Student: An arginine stands out on the helical face of our target, a bacterial four helix bundle protein, right beside a patch of nonpolar side chains. How does the 68-residue minibinder sit there?

The target sequence is MKENLLKEKSTKFAIRIINLYKYLRDCKKETILSKQILRSGTSIGANIREAIYAESHLDFIHKYSISQKECSETEYWLYLLQQTEYISDEQYESINTDCLEILKLLTATIVKLKNNGNIP

The starting binder is MGKSLEEILDLMSDPKSRAIVKVLVAIFEMVESPKTKELVKETIEFFGKEASQEVLENLQEKIAELEQ

A model of the two together, with the target as the first chain:
């Protein structure tokens, strides 16, 4: 259930990041931070999908932890884009809210799995 | 007859880039909007070119097959 929600939300977020990349590249002529956020933002969903084929609970938690790190990196790029005025405060808040929602779901899932699986 | 996606991904040395391309191809197949499909295609090509010209060309051939 939560895996389907994360898969859906991270896919929608990836598409949103791709659109942001094009906007930055074509309208703002920004090609450095936009490439970084493209990579980190699409990696969130990639690692969630890799977890589907995890060989163990520990491997599953590891894949989700990588997605958490990519969420944090994406937040940093969004912050820099806002601080350099390449995106508006409104764009920043909207996109960052989506990123944080995914991060919260990942964190809740990891905590639940650690509690159920006698976490090291 | 072109390479399968898995065969193309095996040509890429970076595991992160492989995972990203895999999800982007899935998104390309899923989206219906021609504008969004073109953006996803461009993004697939971005990661393919970073890997190698061979990967890029194979991904372009794969995308062309999916567009039919």
């Amino acid at each position: 259930m939560k895996e389907n929600l994360l898969k859906e939300k991270s896919t929608k977020f990836a598409i949103r990041i791709i659109n942001l990349y094009k906007y930055l590249r074509d309208c703002k002529k920004e090609t450095i931070l936009s490439k970084q956020i493209l990579r980190s933002g699409t990696s969130i969903g990639a690692n969630i999908r890799e977890a589907i084929y995890a060989e163990s609970h520990l491997d599953f938690i590891h894949k989700y932890s990588i997605s958490q790190k990519e969420c944090s990196e994406t937040e940093y790029w969004l912050y820099l884009l806002q601080q350099t005025e390449y995106i508006s405060d409104e764009q920043y808040e909207s996109i960052n809210t989506d990123c944080l929602e995914i991060l919260k779901l990942l964190t809740a899932t990891i905590v639940k799995l650690k509690n159920n699986g006698n976490i090291p | 007859m072109g390479k399968s996606l898995e065969e193309i991904l095996d040509l890429m040395s970076d595991p992160k880039s492989r995972a990203i391309v895999k999800v982007l191809v899935a998104i390309f197949e899923m989206v219906e909007s021609p504008k969004t499909k073109e953006l996803v295609k461009e993004t697939i090509e971005f990661f393919g070119k970073e890997a190698s010209q061979e990967v890029l060309e194979n991904l372009q051939e794969k995308i062309a097959e999916l567009e039919q």

Tutor: Its second helix lies against the target from Thr11 and Ile15 across to Ala46 and Arg49. Its third covers target Ile18 and Leu38 and forms salt bridges with Arg25 and with your arginine, Arg39. All the structures and binding outcomes we discuss are computed, and none is measured.

Student: The first trial is Val31Arg. In a binder loop, Val31 only grazes target Ile15. What happens?

Tutor: It ranks far lower than the start, which remains our baseline. The variant has no reliable predicted placement. A long, charged side chain probably suits the nonpolar surroundings of Ile15 poorly.

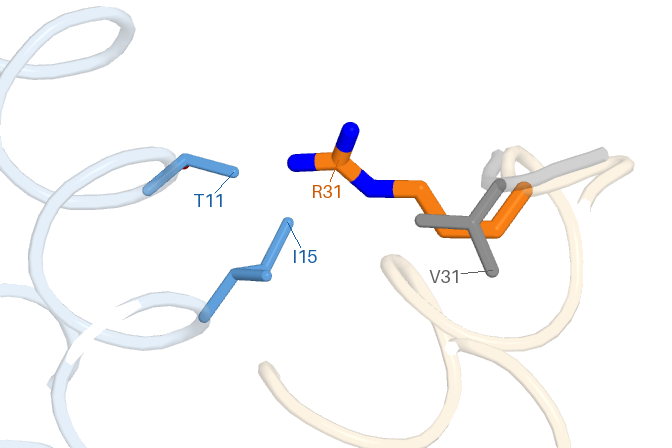
Val31Arg laid onto the earlier pose, with the old side chain gray, the new one orange, and target Thr11 and Ile15 blue. In every panel, a dashed line is a polar contact in that particular model; some don't hold up in repeat predictions, and the text doesn't count them.

Student: What about Leu39Arg? That leucine, on the binder's third helix, rests against target Lys22.

Tutor: The design ranks far lower, and its position on the target is uncertain. Leucine can lie along the hydrocarbon stem of a lysine, whereas arginine likely brings two positive charges together.

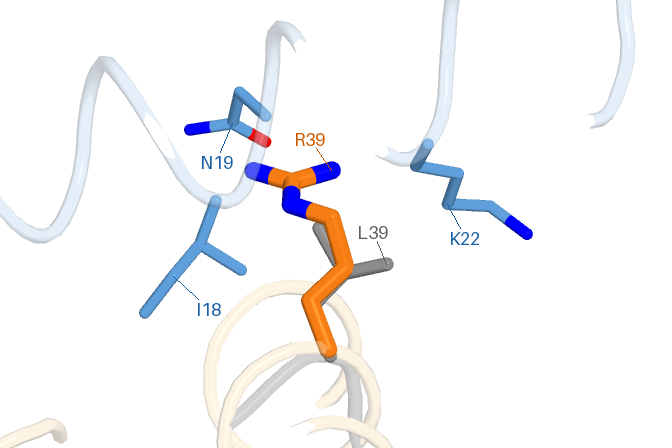
Leu39Arg laid onto the earlier pose, beside target Ile18, Asn19 and Lys22.

Student: Further along that helix, Phe46 contacts target Lys35 and Leu38. How does Phe46Glu fare?

Tutor: It ranks lower. No dependable pose emerges, so I can only infer that, in this sequence, glutamate gives up the ring's packing without enough in return.

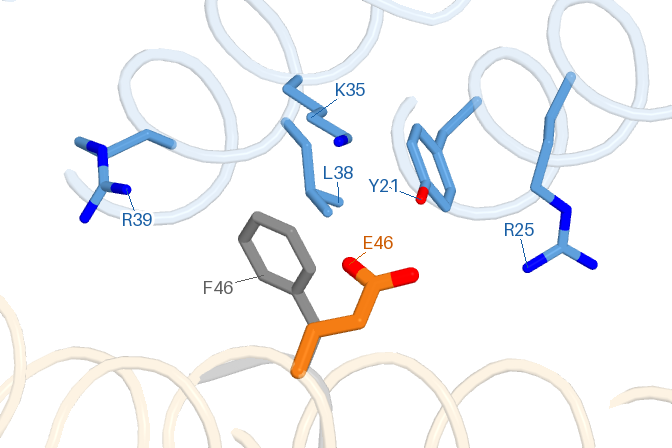
Phe46Glu overlaid on the earlier pose, with target Tyr21, Arg25, Lys35, Leu38 and Arg39.

Student: Leu24Gly changes a residue on the binder's second helix that just brushes target Ile18 and Thr42. Does it matter?

Tutor: Yes, it ranks far lower, with no clear docking arrangement. Glycine removes the side chain and makes a helix more flexible, so the damage may lie partly in the binder's own fold.

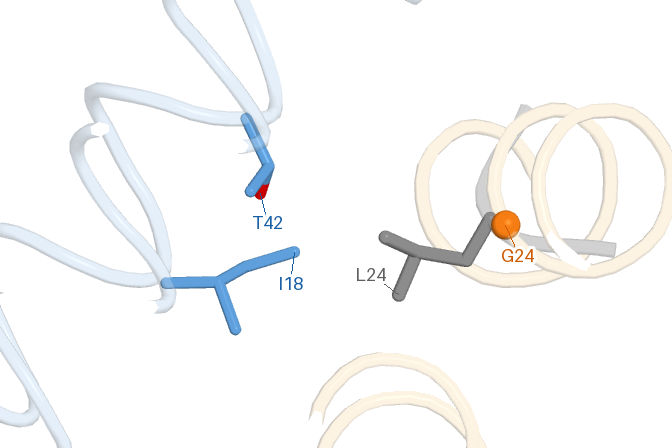
Leu24Gly laid onto the earlier pose, near target Ile18 and Thr42.

Student: And Val40Trp, on the third helix, where the valine lightly touches target Ile18?

Tutor: That ranks far below the baseline and cannot be placed with confidence. Tryptophan's large ring system may simply not fit between the helices.

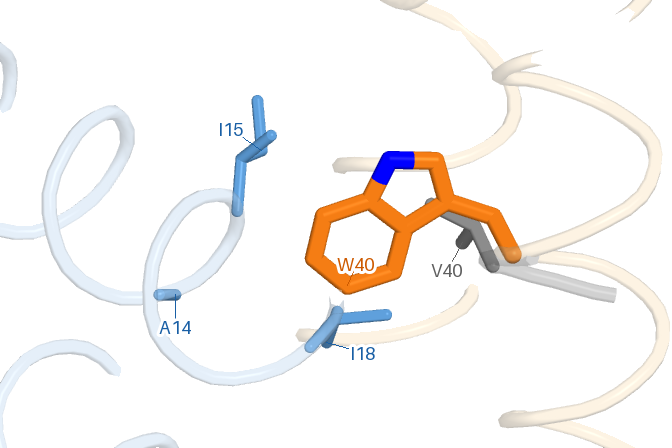
Val40Trp overlaid on the earlier pose, with target Ala14, Ile15 and Ile18.

Student: Leu24Pro returns to the leucine that skims target Ile18 and Thr42. What does proline do?

Tutor: It ranks far lower, leaving the pose unresolved. Proline lacks the backbone hydrogen needed for helical hydrogen bonding and probably distorts the second helix.

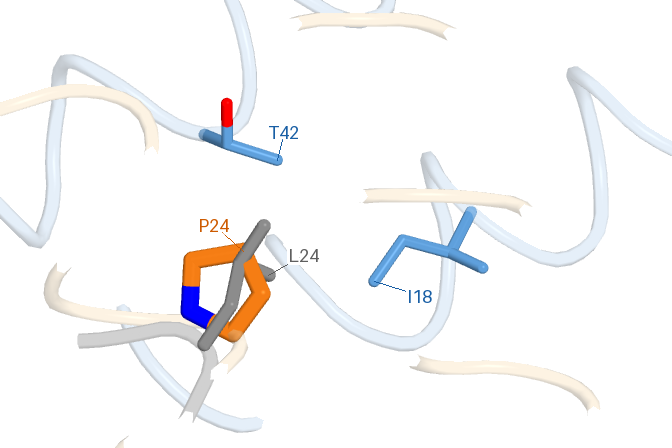
Leu24Pro laid onto the earlier pose, beside target Ile18 and Thr42.

Student: The binder's Glu50, on its third helix, makes a salt bridge with target Arg39. What comes of Glu50Arg?

Tutor: A far lower rank, and no trustworthy placement. Reversing the charge presumably turns an attraction to Arg39 into repulsion.

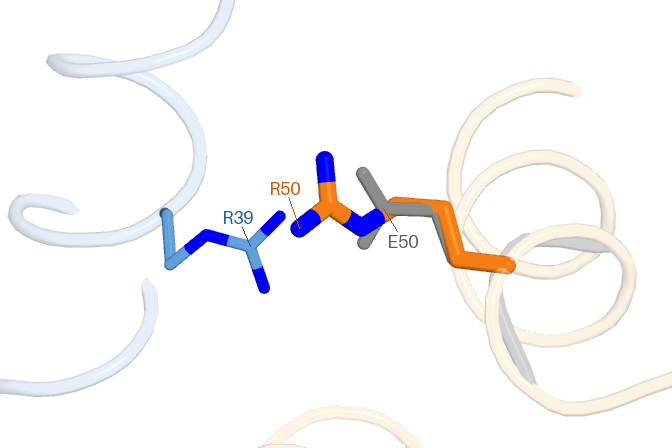
Glu50Arg overlaid on the earlier pose, with target Arg39.

Student: How about Leu24Val, again at the binder's light contact with target Ile18 and Thr42?

Tutor: Valine ranks far lower too, without a settled pose. It is nonpolar, but it is shorter and branches next to the backbone, which may cost both reach and helix stability.

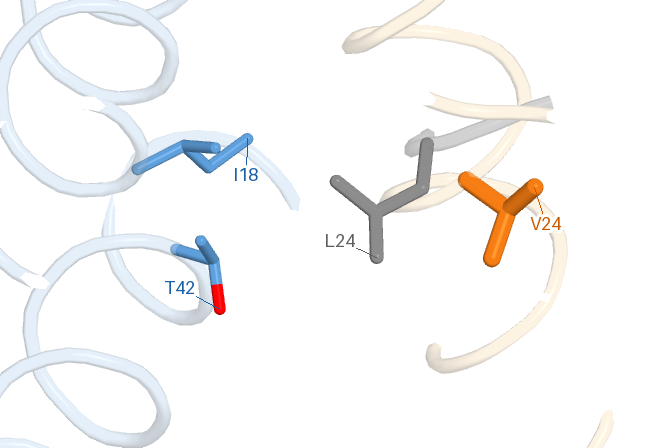
Leu24Val laid onto the earlier pose, near target Ile18 and Thr42.

Student: Phe47Tyr adds a hydroxyl to a third-helix ring that lies against target Leu38 and Arg39. How does it compare?

Tutor: It ranks far lower, and its contacts are uncertain. One plausible reason is that the hydroxyl lands in a tight space with no hydrogen-bonding partner.

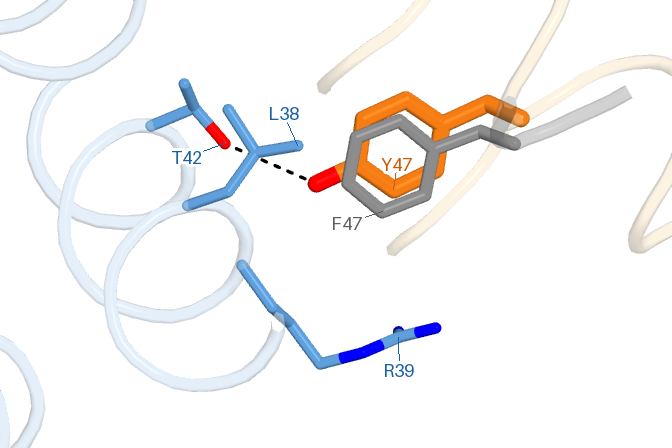
Phe47Tyr with target Leu38, Arg39 and Thr42.

Student: Leu24Ile swaps the leucine near target Ile18 and Thr42 for its isomer. What is the result?

Tutor: This also ranks far lower, with no reliable pose. Size and greasiness are preserved, so shape seems to matter. Together with glycine, proline and valine, it suggests that leucine supports the helix and its packing in a way its slight target contacts don't reveal.

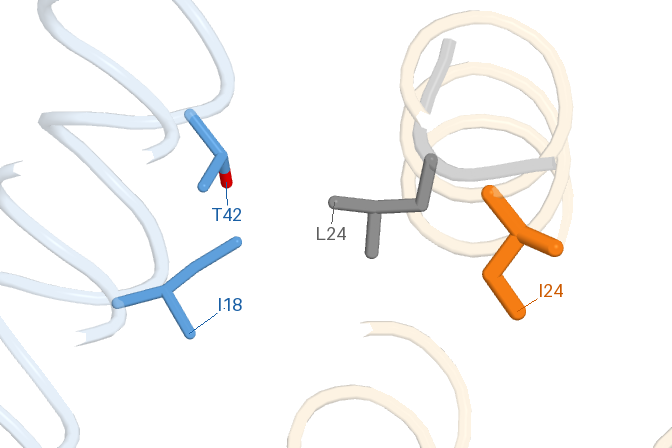
Leu24Ile overlaid on the earlier pose, with target Ile18 and Thr42.

Student: On the binder's second helix, Ala19 sits against the target's Glu50. Where does Ala19Arg land?

Tutor: Lower than the baseline. A salt bridge looks possible on paper, but there is no convincing pose to support one, and the contacts don't explain the result.

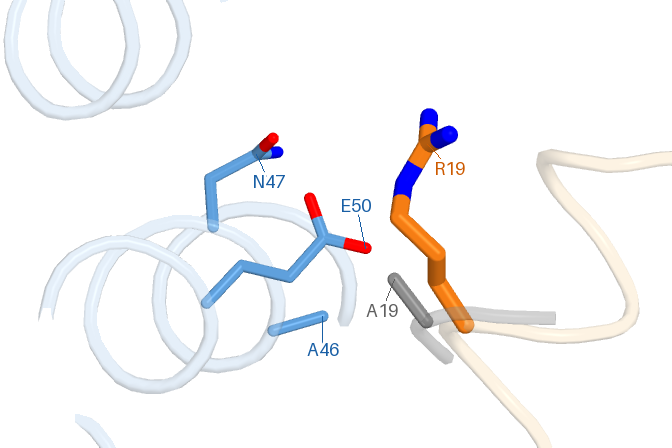
Ala19Arg with target Ala46, Asn47 and Glu50.

Student: Glu50Asp shortens the binder side chain that pairs with target Arg39. What follows?

Tutor: It ranks lower, a smaller drop than with arginine there, and its placement is doubtful. Aspartate keeps the charge but may lack the reach, and it is generally less comfortable in a helix.

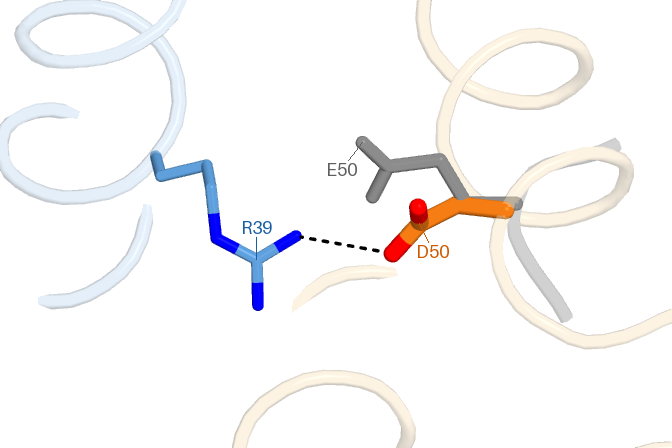
Glu50Asp beside target Arg39.

Student: Val23, on the binder's second helix, nestles against target Ala46 and Arg49. What does Val23Asn do?

Tutor: It ranks far higher and becomes the baseline. Asn23 keeps both contacts and adds a hydrogen bond to Arg49. A compact amide appears to suit this partly polar surface, filling similar space while making a bond that valine's side chain cannot.

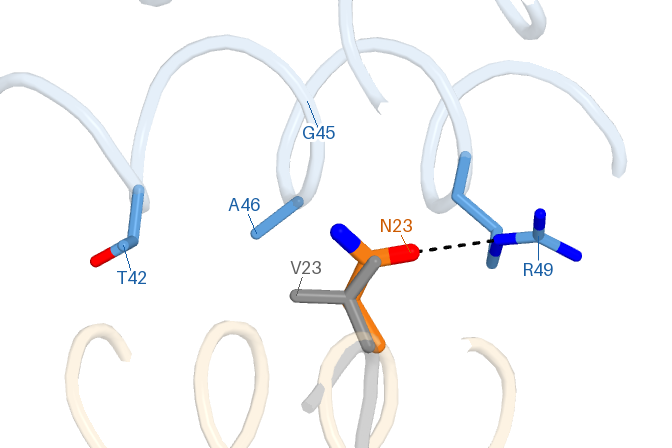
Val23Asn with target Thr42, Gly45, Ala46 and Arg49.

Student: With Asn23 carried forward, what about Phe46Tyr, at the ring touching target Lys35 and Leu38?

Tutor: The rank is about the same, so the baseline keeps phenylalanine. Tyr46 still meets Leu38, though no longer Lys35. This position seems to have room for a hydroxyl but little use for it.

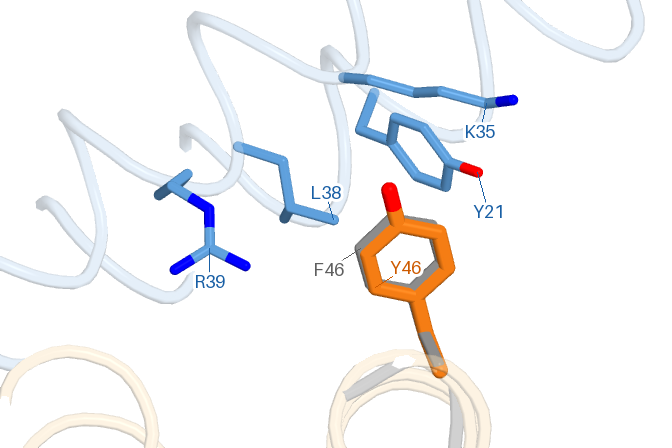
Phe46Tyr with target Tyr21, Lys35, Leu38 and Arg39.

Student: And Phe46Glu on this baseline, again replacing the ring against target Lys35 and Leu38?

Tutor: This time it ranks higher, and it is kept. The binder shifts on the target. Glu46 lies against target Tyr21, hydrogen-bonds to it and forms a salt bridge with Arg25. Binder Ala19 moves from target Glu50 to Arg39, binder Ile20 trades Thr42 for Leu38 and Arg39, and binder Lys16 loses its salt bridge to target Glu70.

The same substitution ranks lower when the binder has Val23, so its effect depends on position 23. Perhaps Asn23 holds the second helix well enough for the binder to settle where glutamate finds partners.

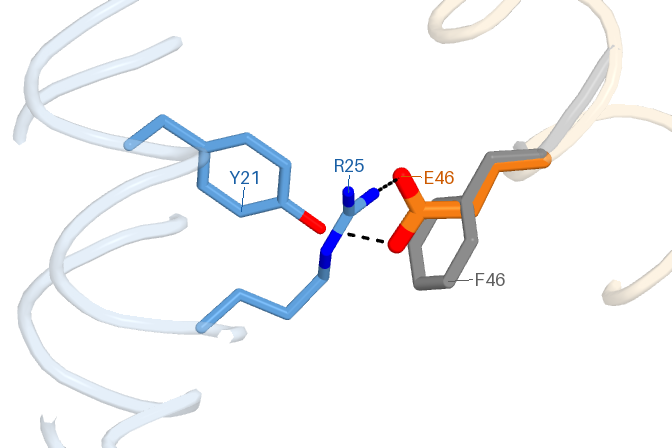
Phe46Glu with the old binder laid onto the new pose, beside target Tyr21 and Arg25.

Student: The baseline now has Asn23 and Glu46. Its Thr36, on the third helix, contacts target Ile15. How does Thr36Glu rank?

Tutor: Higher, so it joins the baseline. Glu36 still touches Ile15, and the contact changes come elsewhere. Binder Asn23 gains a hydrogen bond to the backbone of target Arg39 and packing against Ser43 and Ala46. Binder Lys16 leaves target Arg39, binder Ile27 leaves Thr42, and the binder's Lys22 loses a salt bridge with the target's Glu50.

The local contact doesn't explain the gain. Glutamate may steady the start of its helix or complement the positive charge of this target face.

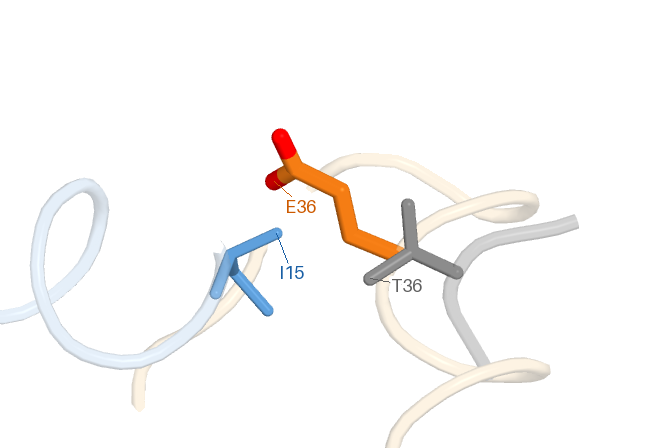
Thr36Glu beside target Ile15.

Student: Which design comes out best overall?

Tutor: Val23Asn+Phe46Glu+Thr36Glu, which ranks far higher than the start and has a confidently predicted interface.

Its sequence is MGKSLEEILDLMSDPKSRAIVKNLVAIFEMVESPKEKELVKETIEEFGKEASQEVLENLQEKIAELEQ

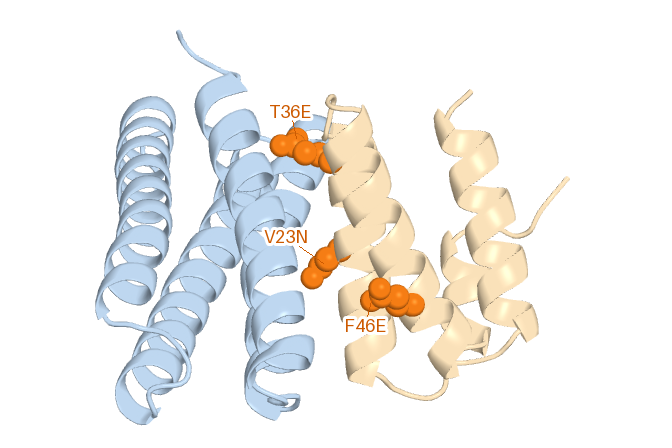
The whole final complex, with the target pale blue, the binder pale orange, and the side chains that differ from the start as orange spheres.

Student: So what does this target want from a binder?

Tutor: The predictions favor a closely fitted nonpolar center with a polar anchor. In the best design, binder Leu24, Leu39 and Thr43 gather around target Ile18. Binder Ile20 and Phe47 cover Leu38, Ile27 meets Ala14 and Gly45, and Val31 lies over Thr11 and Ile15. The anchor is the binder's Asn23, which here hydrogen-bonds to target Thr42 and the backbone of Arg39.

Around that center, they favor glutamates facing the target's positive residues. Binder Glu46 pairs with target Lys22 and Arg25, binder Glu50 with Lys35, and binder Glu29 with Arg49. Glutamate is also favored at binder position 36, while at 46 it helps only in the designs that have Asn23.

They disfavor arginine at binder positions 19, 31, 39 and 50, tryptophan's bulk at 40, a hydroxyl on the ring at 47, and a shorter acid at 50. At 24, leucine outranks every alternative tried. Those comparisons all come from the starting sequence, but they show that even a residue making little contact with the target can need a particular shape.